Q: The target is a relaxase/mobilization nuclease domain-containing protein from an unclassified Nostoc, possibly just one domain of it.

Target: MITKVKANKSFRGTTKYVLEKEKAKIIGGNMYGKSTNELVEQFTLSAHLNPQLKDPCYHLMLSVPKNDRTLNDDELANLSQRHLASVIVLSRLQGDESQVKQPDKKIADTKLRHLVDDFIETELPAYDFFIARHSDKEHDHTHIVASRVNNLDGKS

Starting minibinder: MLEEIREILKELLNKGKSKKEQRRLLLELLKVLKREPITEKKVDEVEKILNEFPSKGEAKQTFKKVIESRKEYFKEKRKKNQ

A model of the two together, with the target as the first chain:
């Protein structure tokens, strides 16, 4: 399993890139609509709560080997959602969101697992994000586009 | 949507709610707001409903800040379109 995390300036550029991938399909998230314009307006509303944040757009990438089976959309969406939560939790603990290299190893820690579980229940719904899938022969891929801004308080 | 927001606000701003329950209800408000495209008219209508509640507590101020940010976004959007 391979993961990458980037913080970008542009929601529109990132969203367009992700949705223009061949066979891209939104499989999860908590945002209204499926078009670039619909998603970007919501991200822009979110970022308006913290205009000093220079790189408000998270772009996360996840690649999972198929190992003789293809994960279904719900399985990938749940894995991707947990990956996003882990990135945000670890970023708060480490103070550097761009350096989260191996979130799955750190999630194996029982205490960290509880922090991520609590975050998913009580904080993640306040963040705008969507999860898009595409697959090739050997891997299932997801892209996550998320606002770094909490919609209730504007904190990153 | 507006009646649903009114009912959630009634529960949220009732006395005796724990911080955990307030957080859950605030998240429910956000979920309801996200069901449909947000318009300036809907934001104004939600603000009107919010102002019907006399609460001075943290939960009301949290949601009020969300609504004020939405109003400011639409004000800025109108200025760019003029």
């Amino acid at each position: 399993m391979i993961t990458k995390v980037k913080a970008n300036k542009s929601f529109r550029g990132t969203t367009k890139y992700v949705l223009e991938k061949e066979k891209a399909k939104i499989i999860g998230g908590n945002m209204y609509g499926k078009s670039t314009n619909e998603l970007v307006e919501q991200f822009t509303l979110s970022a308006h709560l913290n205009p000093q944040l220079k790189d408000p757009c998270y772009h996360l990438m996840l690649s999972v080997p198929k190992n003789d089976r293809t994960l279904n959309d719900d399985e990938l969406a749940n894995l991707s959602q947990r990956h996003l939560a882990s990135v945000i939790v670890l970023s708060r603990l480490q103070g550097d969101e761009s350096q989260v290299k191996q979130p799955d190893k750190k999630i194996a820690d029982t205490k960290l697992r509880h922090l991520v579980d609590d975050f998913i229940e009580t904080e993640l719904p306040a963040y705008d994000f969507f999860i898009a899938r595409h697959s090739d022969k050997e891997h299932d891929h997801t892209h996550i586009v998320a606002s770094r801004v909490n919609n209730l308080d504007g904190k990153s | 949507m507006l009646e649903e927001i009114r009912e959630i606000l009634k529960e949220l701003l009732n006395k005796g709610k724990s911080k955990k329950e307030q957080r859950r209800l605030l998240l429910e408000l956000l979920k309801v707001l996200k069901r449909e495209p947000i318009t300036e008219k809907k934001v104004d209508e939600v603000e009107k409903i919010l102002n019907e509640f006399p609460s001075k507590g943290e939960a009301k101020q949290t949601f009020k800040k969300v609504i004020e940010s939405r109003k400011e976004y639409f004000k800025e959007k109108r200025k760019k379109n003029q």

Where do they meet?

A: Binder helix 2 lays L26, L27 and L30 around the target's loop residue L152, which T62 and V66 reach from helix 4. Further along helix 4, Y73 lies against a target helix bearing E41, T44, L45 and H48. Binder K34 and K77 form salt bridges with target D128 and E41, respectively. All these complexes are modeled, and every binding outcome is a prediction drawn from them, not a measurement.

Q: What does E36P/P37F do?

A: Predicted affinity is lower. Binder P37 rests against target Y32, whereas phenylalanine only grazes target E38, and position 36 loses its faint touch on Y32. The binder loop may fit less well, though neither edit is isolated.

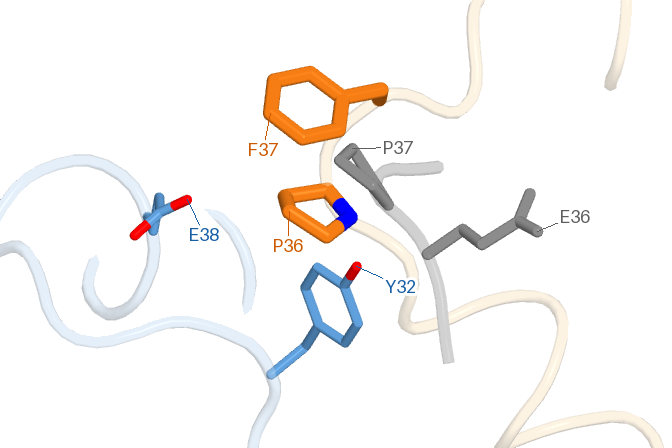
E36P/P37F near target Y32 and E38, with old side chains gray, new ones orange and target residues blue. Throughout, dashed lines are the polar contacts of just the one model drawn; the text counts only contacts that most of the models share.

Q: And L26H/Y73K?

A: This mutant is far less likely to bind, by the model. It has no reliable placement, so its contacts are unknown. Plausibly, polar replacements cover target L152 and the helix around L45 poorly.

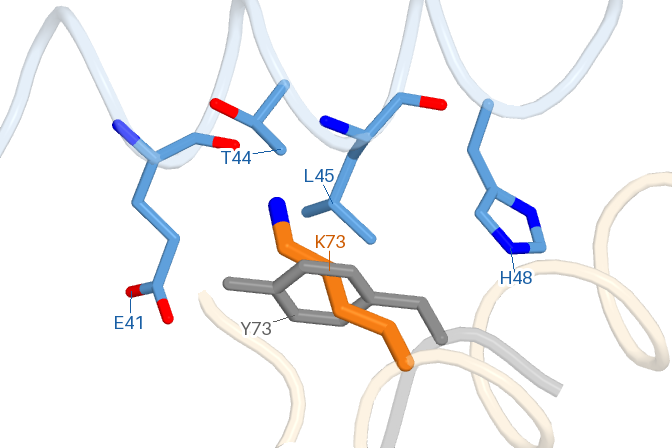
Y73K laid onto the earlier pose, with target E41, T44, L45 and H48.

Q: What about L26M/Y73F?

A: Predicted affinity is essentially unchanged. Methionine still meets target L152, and phenylalanine keeps T44, L45 and H48. The tyrosine's hydrogen bond to target E41 disappears, suggesting that the ring matters more than its hydroxyl.

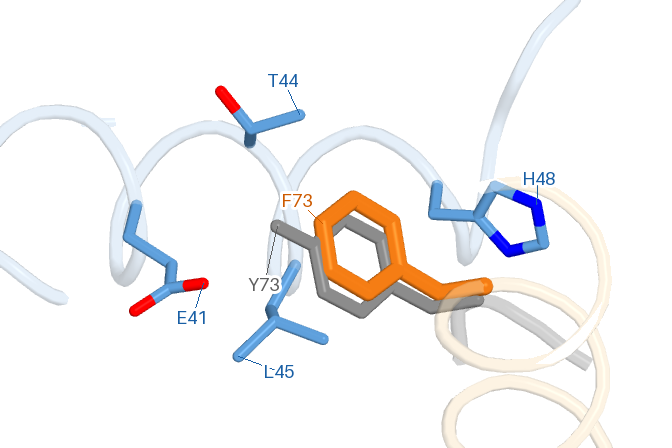
Y73F beside target E41, T44, L45 and H48.

Q: How does K34F/E76R fare?

A: The calculation strongly disfavors it. The binder sits differently, with F34 against target A126 and N151 and R76 skimming target G28 and G29. The salt bridge to target D128 and the hydrogen bond from position 76 to H48 are gone, and either may have helped orient the binder.

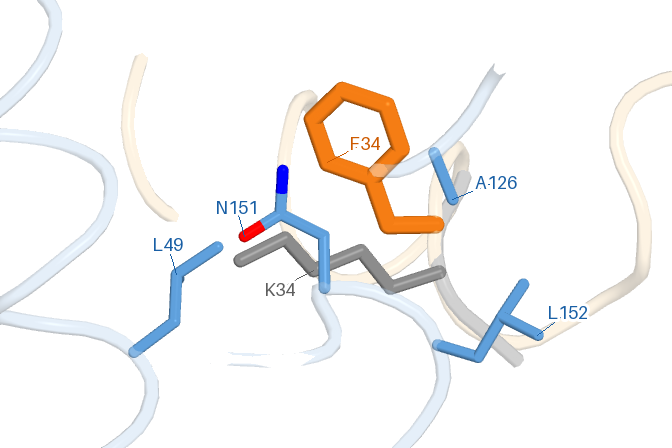
K34F with target L49, A126, N151 and L152, the old binder laid onto the new pose.

Q: What happens with R70M/Y73Q?

A: It is predicted to bind more weakly. Both new side chains still reach target L45, but glutamine loses the hydrogen bond to E41, while binder E76 and K77 release target H48 and E41. The flat ring may help seat this whole stretch.

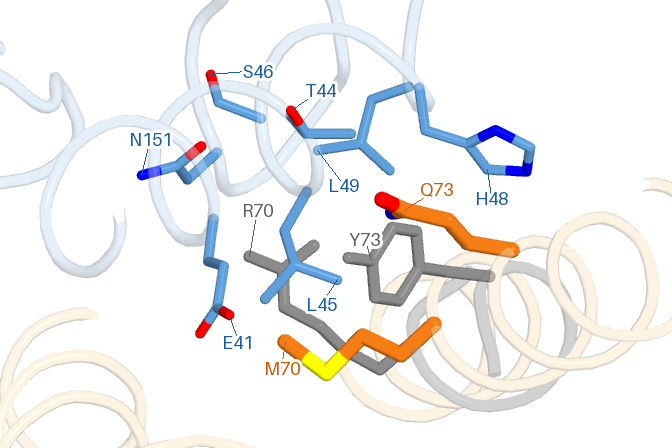
R70M/Y73Q with target residues including E41, T44, L45 and H48.

Q: And E36A/K77M?

A: The calculation has no clear preference, so the start remains the current lead. Alanine makes no lasting contact, and in a changed pose M77 meets target I120 in place of the E41 salt bridge. The contacts don't explain the tie.

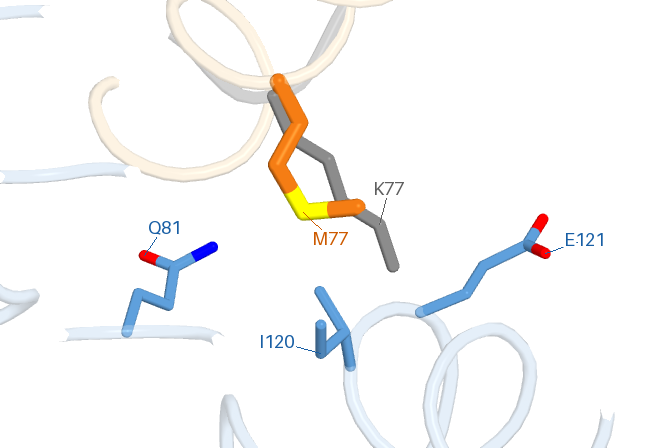
K77M with target Q81, I120 and E121, the old binder laid onto the new pose.

Q: What comes of L27N/E36S?

A: Predicted affinity is higher, and both edits carry forward into the current lead. Binder L27 touches target T122, P125, A126 and L152. Asparagine keeps P125 and hydrogen-bonds to the T122 backbone, which binder R23 stops doing. An amide may suit that exposed backbone, but S36, though it only brushes target Y32 as the glutamate does, could also contribute.

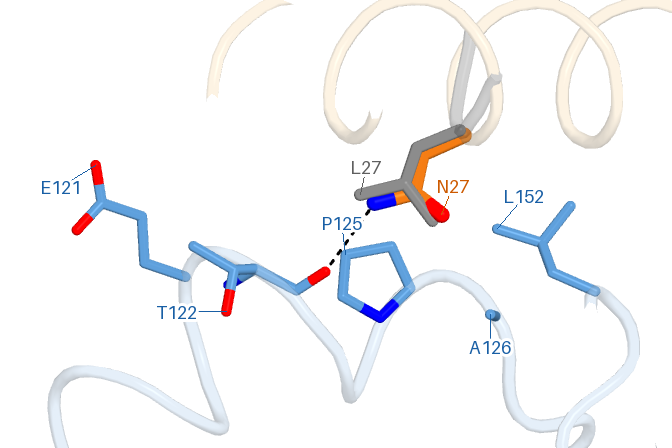
L27N among target E121, T122, P125, A126 and L152.

Q: From there, what does R23L/N27D do?

A: The mutant is predicted to bind much more weakly. Aspartate stays by target P125 but loses the T122 backbone bond, probably because it lacks asparagine's hydrogen-bond donor. Binder positions 23 and 62 also leave target L152, so the cause may be shared.

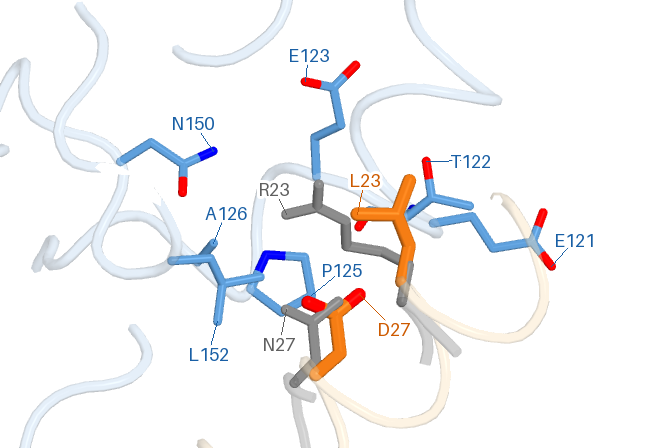
R23L/N27D with target residues including T122, P125 and L152.

Q: How about E72N/E76N?

A: Predicted affinity holds level. Binder N72 hydrogen-bonds to target H48, where E72 simply leans on it, while position 76 gives up its own bond to H48. One may offset the other.

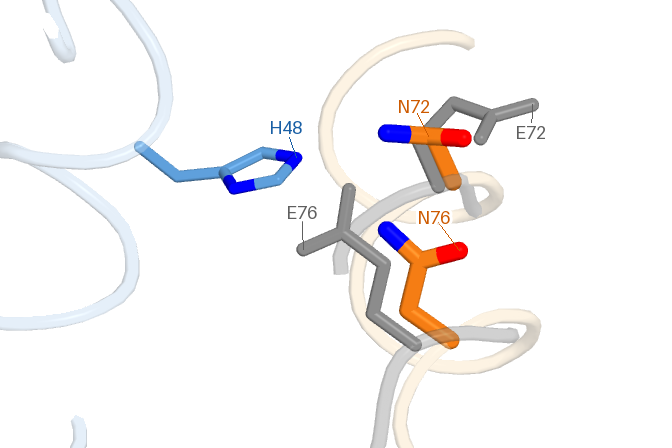
E72N/E76N beside target H48.

Q: And K20F/E76A?

A: By the model, it is about as likely to bind. Phenylalanine keeps lysine's contact with target T122 without the E121 salt bridge, and alanine lets go of target H48. Neither polar link seems essential.

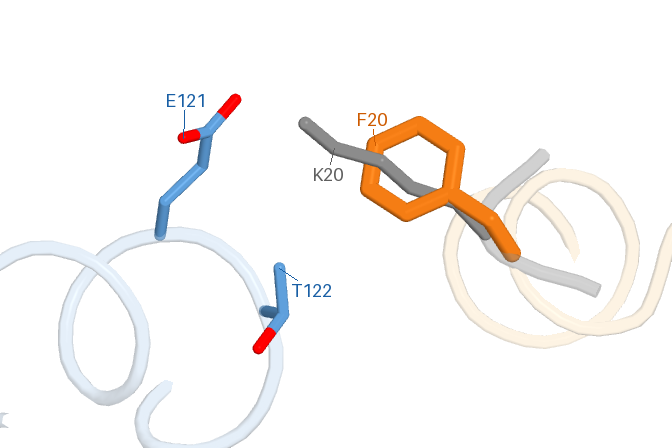
K20F beside target E121 and T122.

Q: What is the effect of L26K/P37D?

A: Predicted affinity is much lower. Lysine still reaches target L152, but binder V66 no longer does. Aspartate loses target Y32, and binder I38 leaves target L45. Charges are probably poor substitutes at these nonpolar contacts.

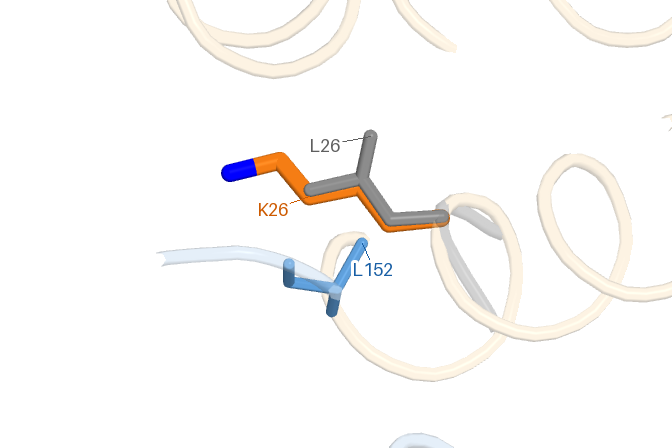
L26K beside target L152.

Q: What about K34N/K77S?

A: The calculation rates it about even with the current lead. The shorter side chains give up the salt bridges to target D128 and E41, plus a hydrogen bond to the target N30 backbone. Losing the D128 bridge alone therefore seems unlikely to explain K34F/E76R.

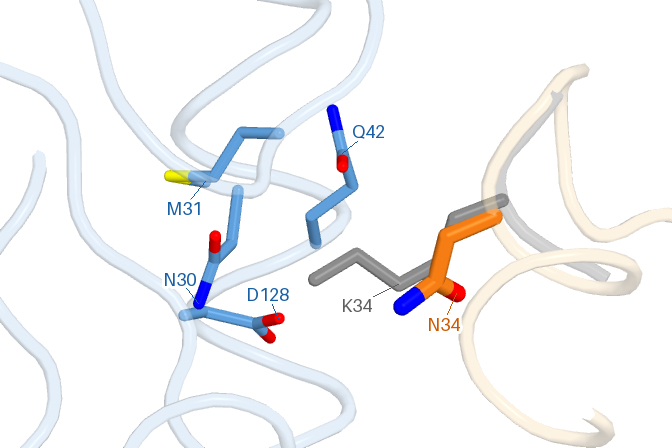
K34N with target N30, M31, Q42 and D128.

Q: How does R23I/L30W do?

A: It is heavily disfavored by the calculation. Tryptophan keeps target N151 and L152 but loses A126, and position 23 shifts from target L152 to T122. Binder T62 and S69 lose target L152 and L49, although R70 gains contacts. The bulky ring may disturb the fit, but this mutant also removes R23, as R23L/N27D does.

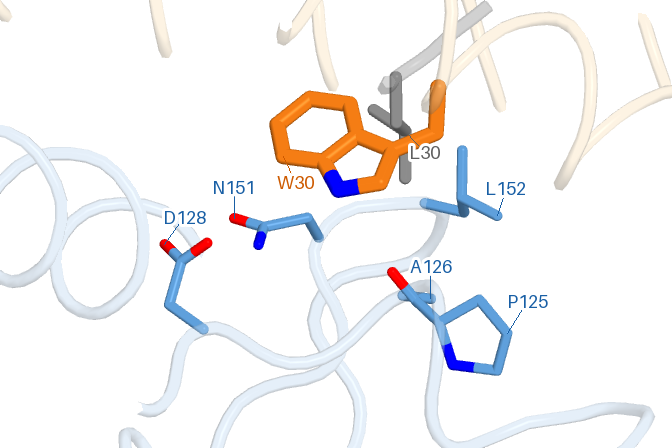
L30W among target P125, A126, D128, N151 and L152.

Q: And L25Y/N27L?

A: Predicted binding is much the same. Position 25 stays off the target, while the restored leucine trades the T122 backbone bond for broader contact with target T122, P125, A126 and L152. Both residues seem acceptable at 27, which cautions against crediting asparagine alone for the earlier gain.

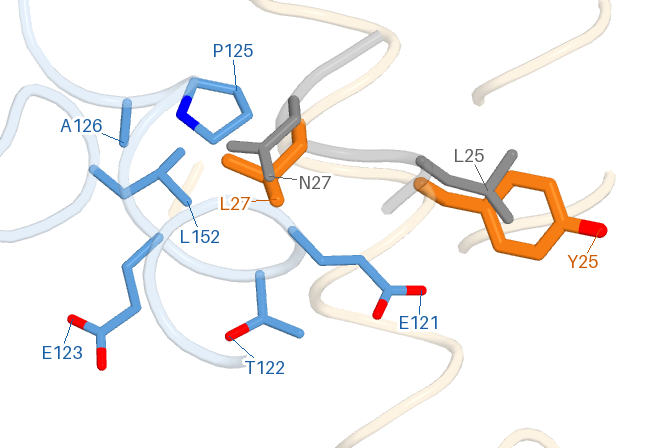
L25Y/N27L with target residues including T122, P125, A126 and L152.

Q: What does R70H/Y73N give?

A: A mutant less likely to bind, by the model. Histidine touches target L45 but lacks arginine's bond to its backbone. Asparagine keeps only L45, dropping target E41, T44 and H48. Again, a smaller polar residue at 73 appears to cover this helix poorly, though position 70 changes both times.

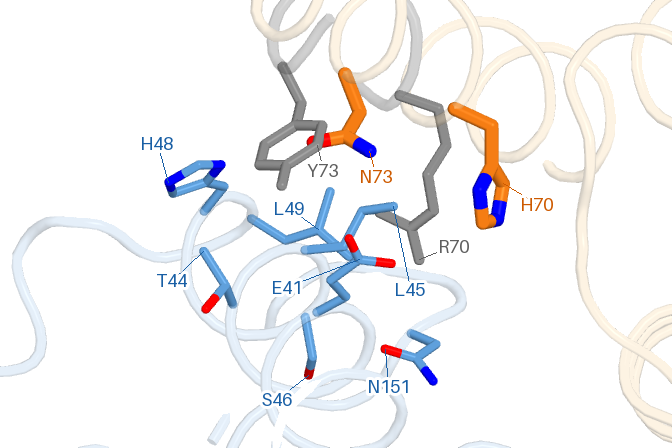
R70H/Y73N with target residues including E41, T44, L45 and H48.

Q: What happens with K34R/T62R?

A: It is predicted to bind more tightly and becomes the current lead. R34 retains lysine's links to target D128 and the N30 backbone, and adds hydrogen bonds to the backbones of target P125 and Y127. R62 keeps threonine's contact with target L152, bonds to its backbone and reaches D153. Binder R70 loses its bond to the target L45 backbone. Arginine's reach and multiple donors plausibly suit these backbone carbonyls, though the edits' shares are unknown.

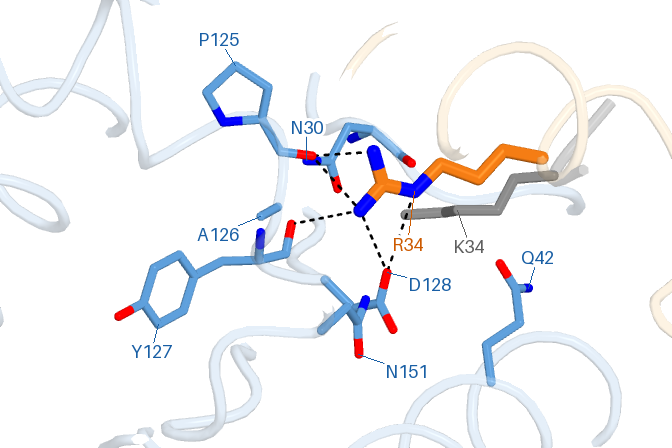
K34R with target residues including N30, P125, Y127 and D128.

Q: Which design is best overall?

A: The one carrying L27N/K34R/E36S/T62R, which has higher predicted affinity than the start and a confidently modeled interface.

Final design: MLEEIREILKELLNKGKSKKEQRRLLNELLKVLRRSPITEKKVDEVEKILNEFPSKGEAKQRFKKVIESRKEYFKEKRKKNQ

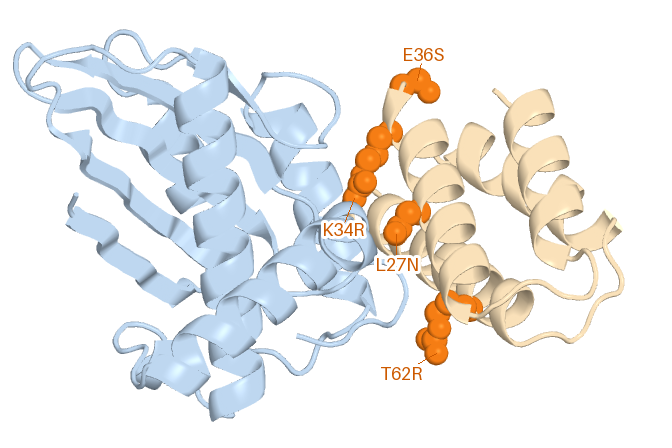
The whole final complex, target pale blue and binder pale orange, with side chains that differ from the start as orange spheres.

Q: So what does this target want from a binder?

A: The predictions favor nonpolar cover for target L152: leucine or methionine at binder 26, with L30 and V66 alongside. They favor an aromatic ring at binder 73, tyrosine or phenylalanine, across target T44, L45 and H48, and proline at 37 against target Y32. Around these, they favor hydrogen-bond donors reaching the target's backbone, namely arginines at 34 and 62, while 27 accepts asparagine or leucine. The binder's charges at 20, 72, 76 and 77 look replaceable.

Because the edits come in pairs, individual blame is tentative. Still, the predictions argue against charge at 26, 27 or 37, bulky aromatics at 30, 34 or 37, nonpolar replacements for R23, and swapping the ring at 73 for a flexible or small polar side chain.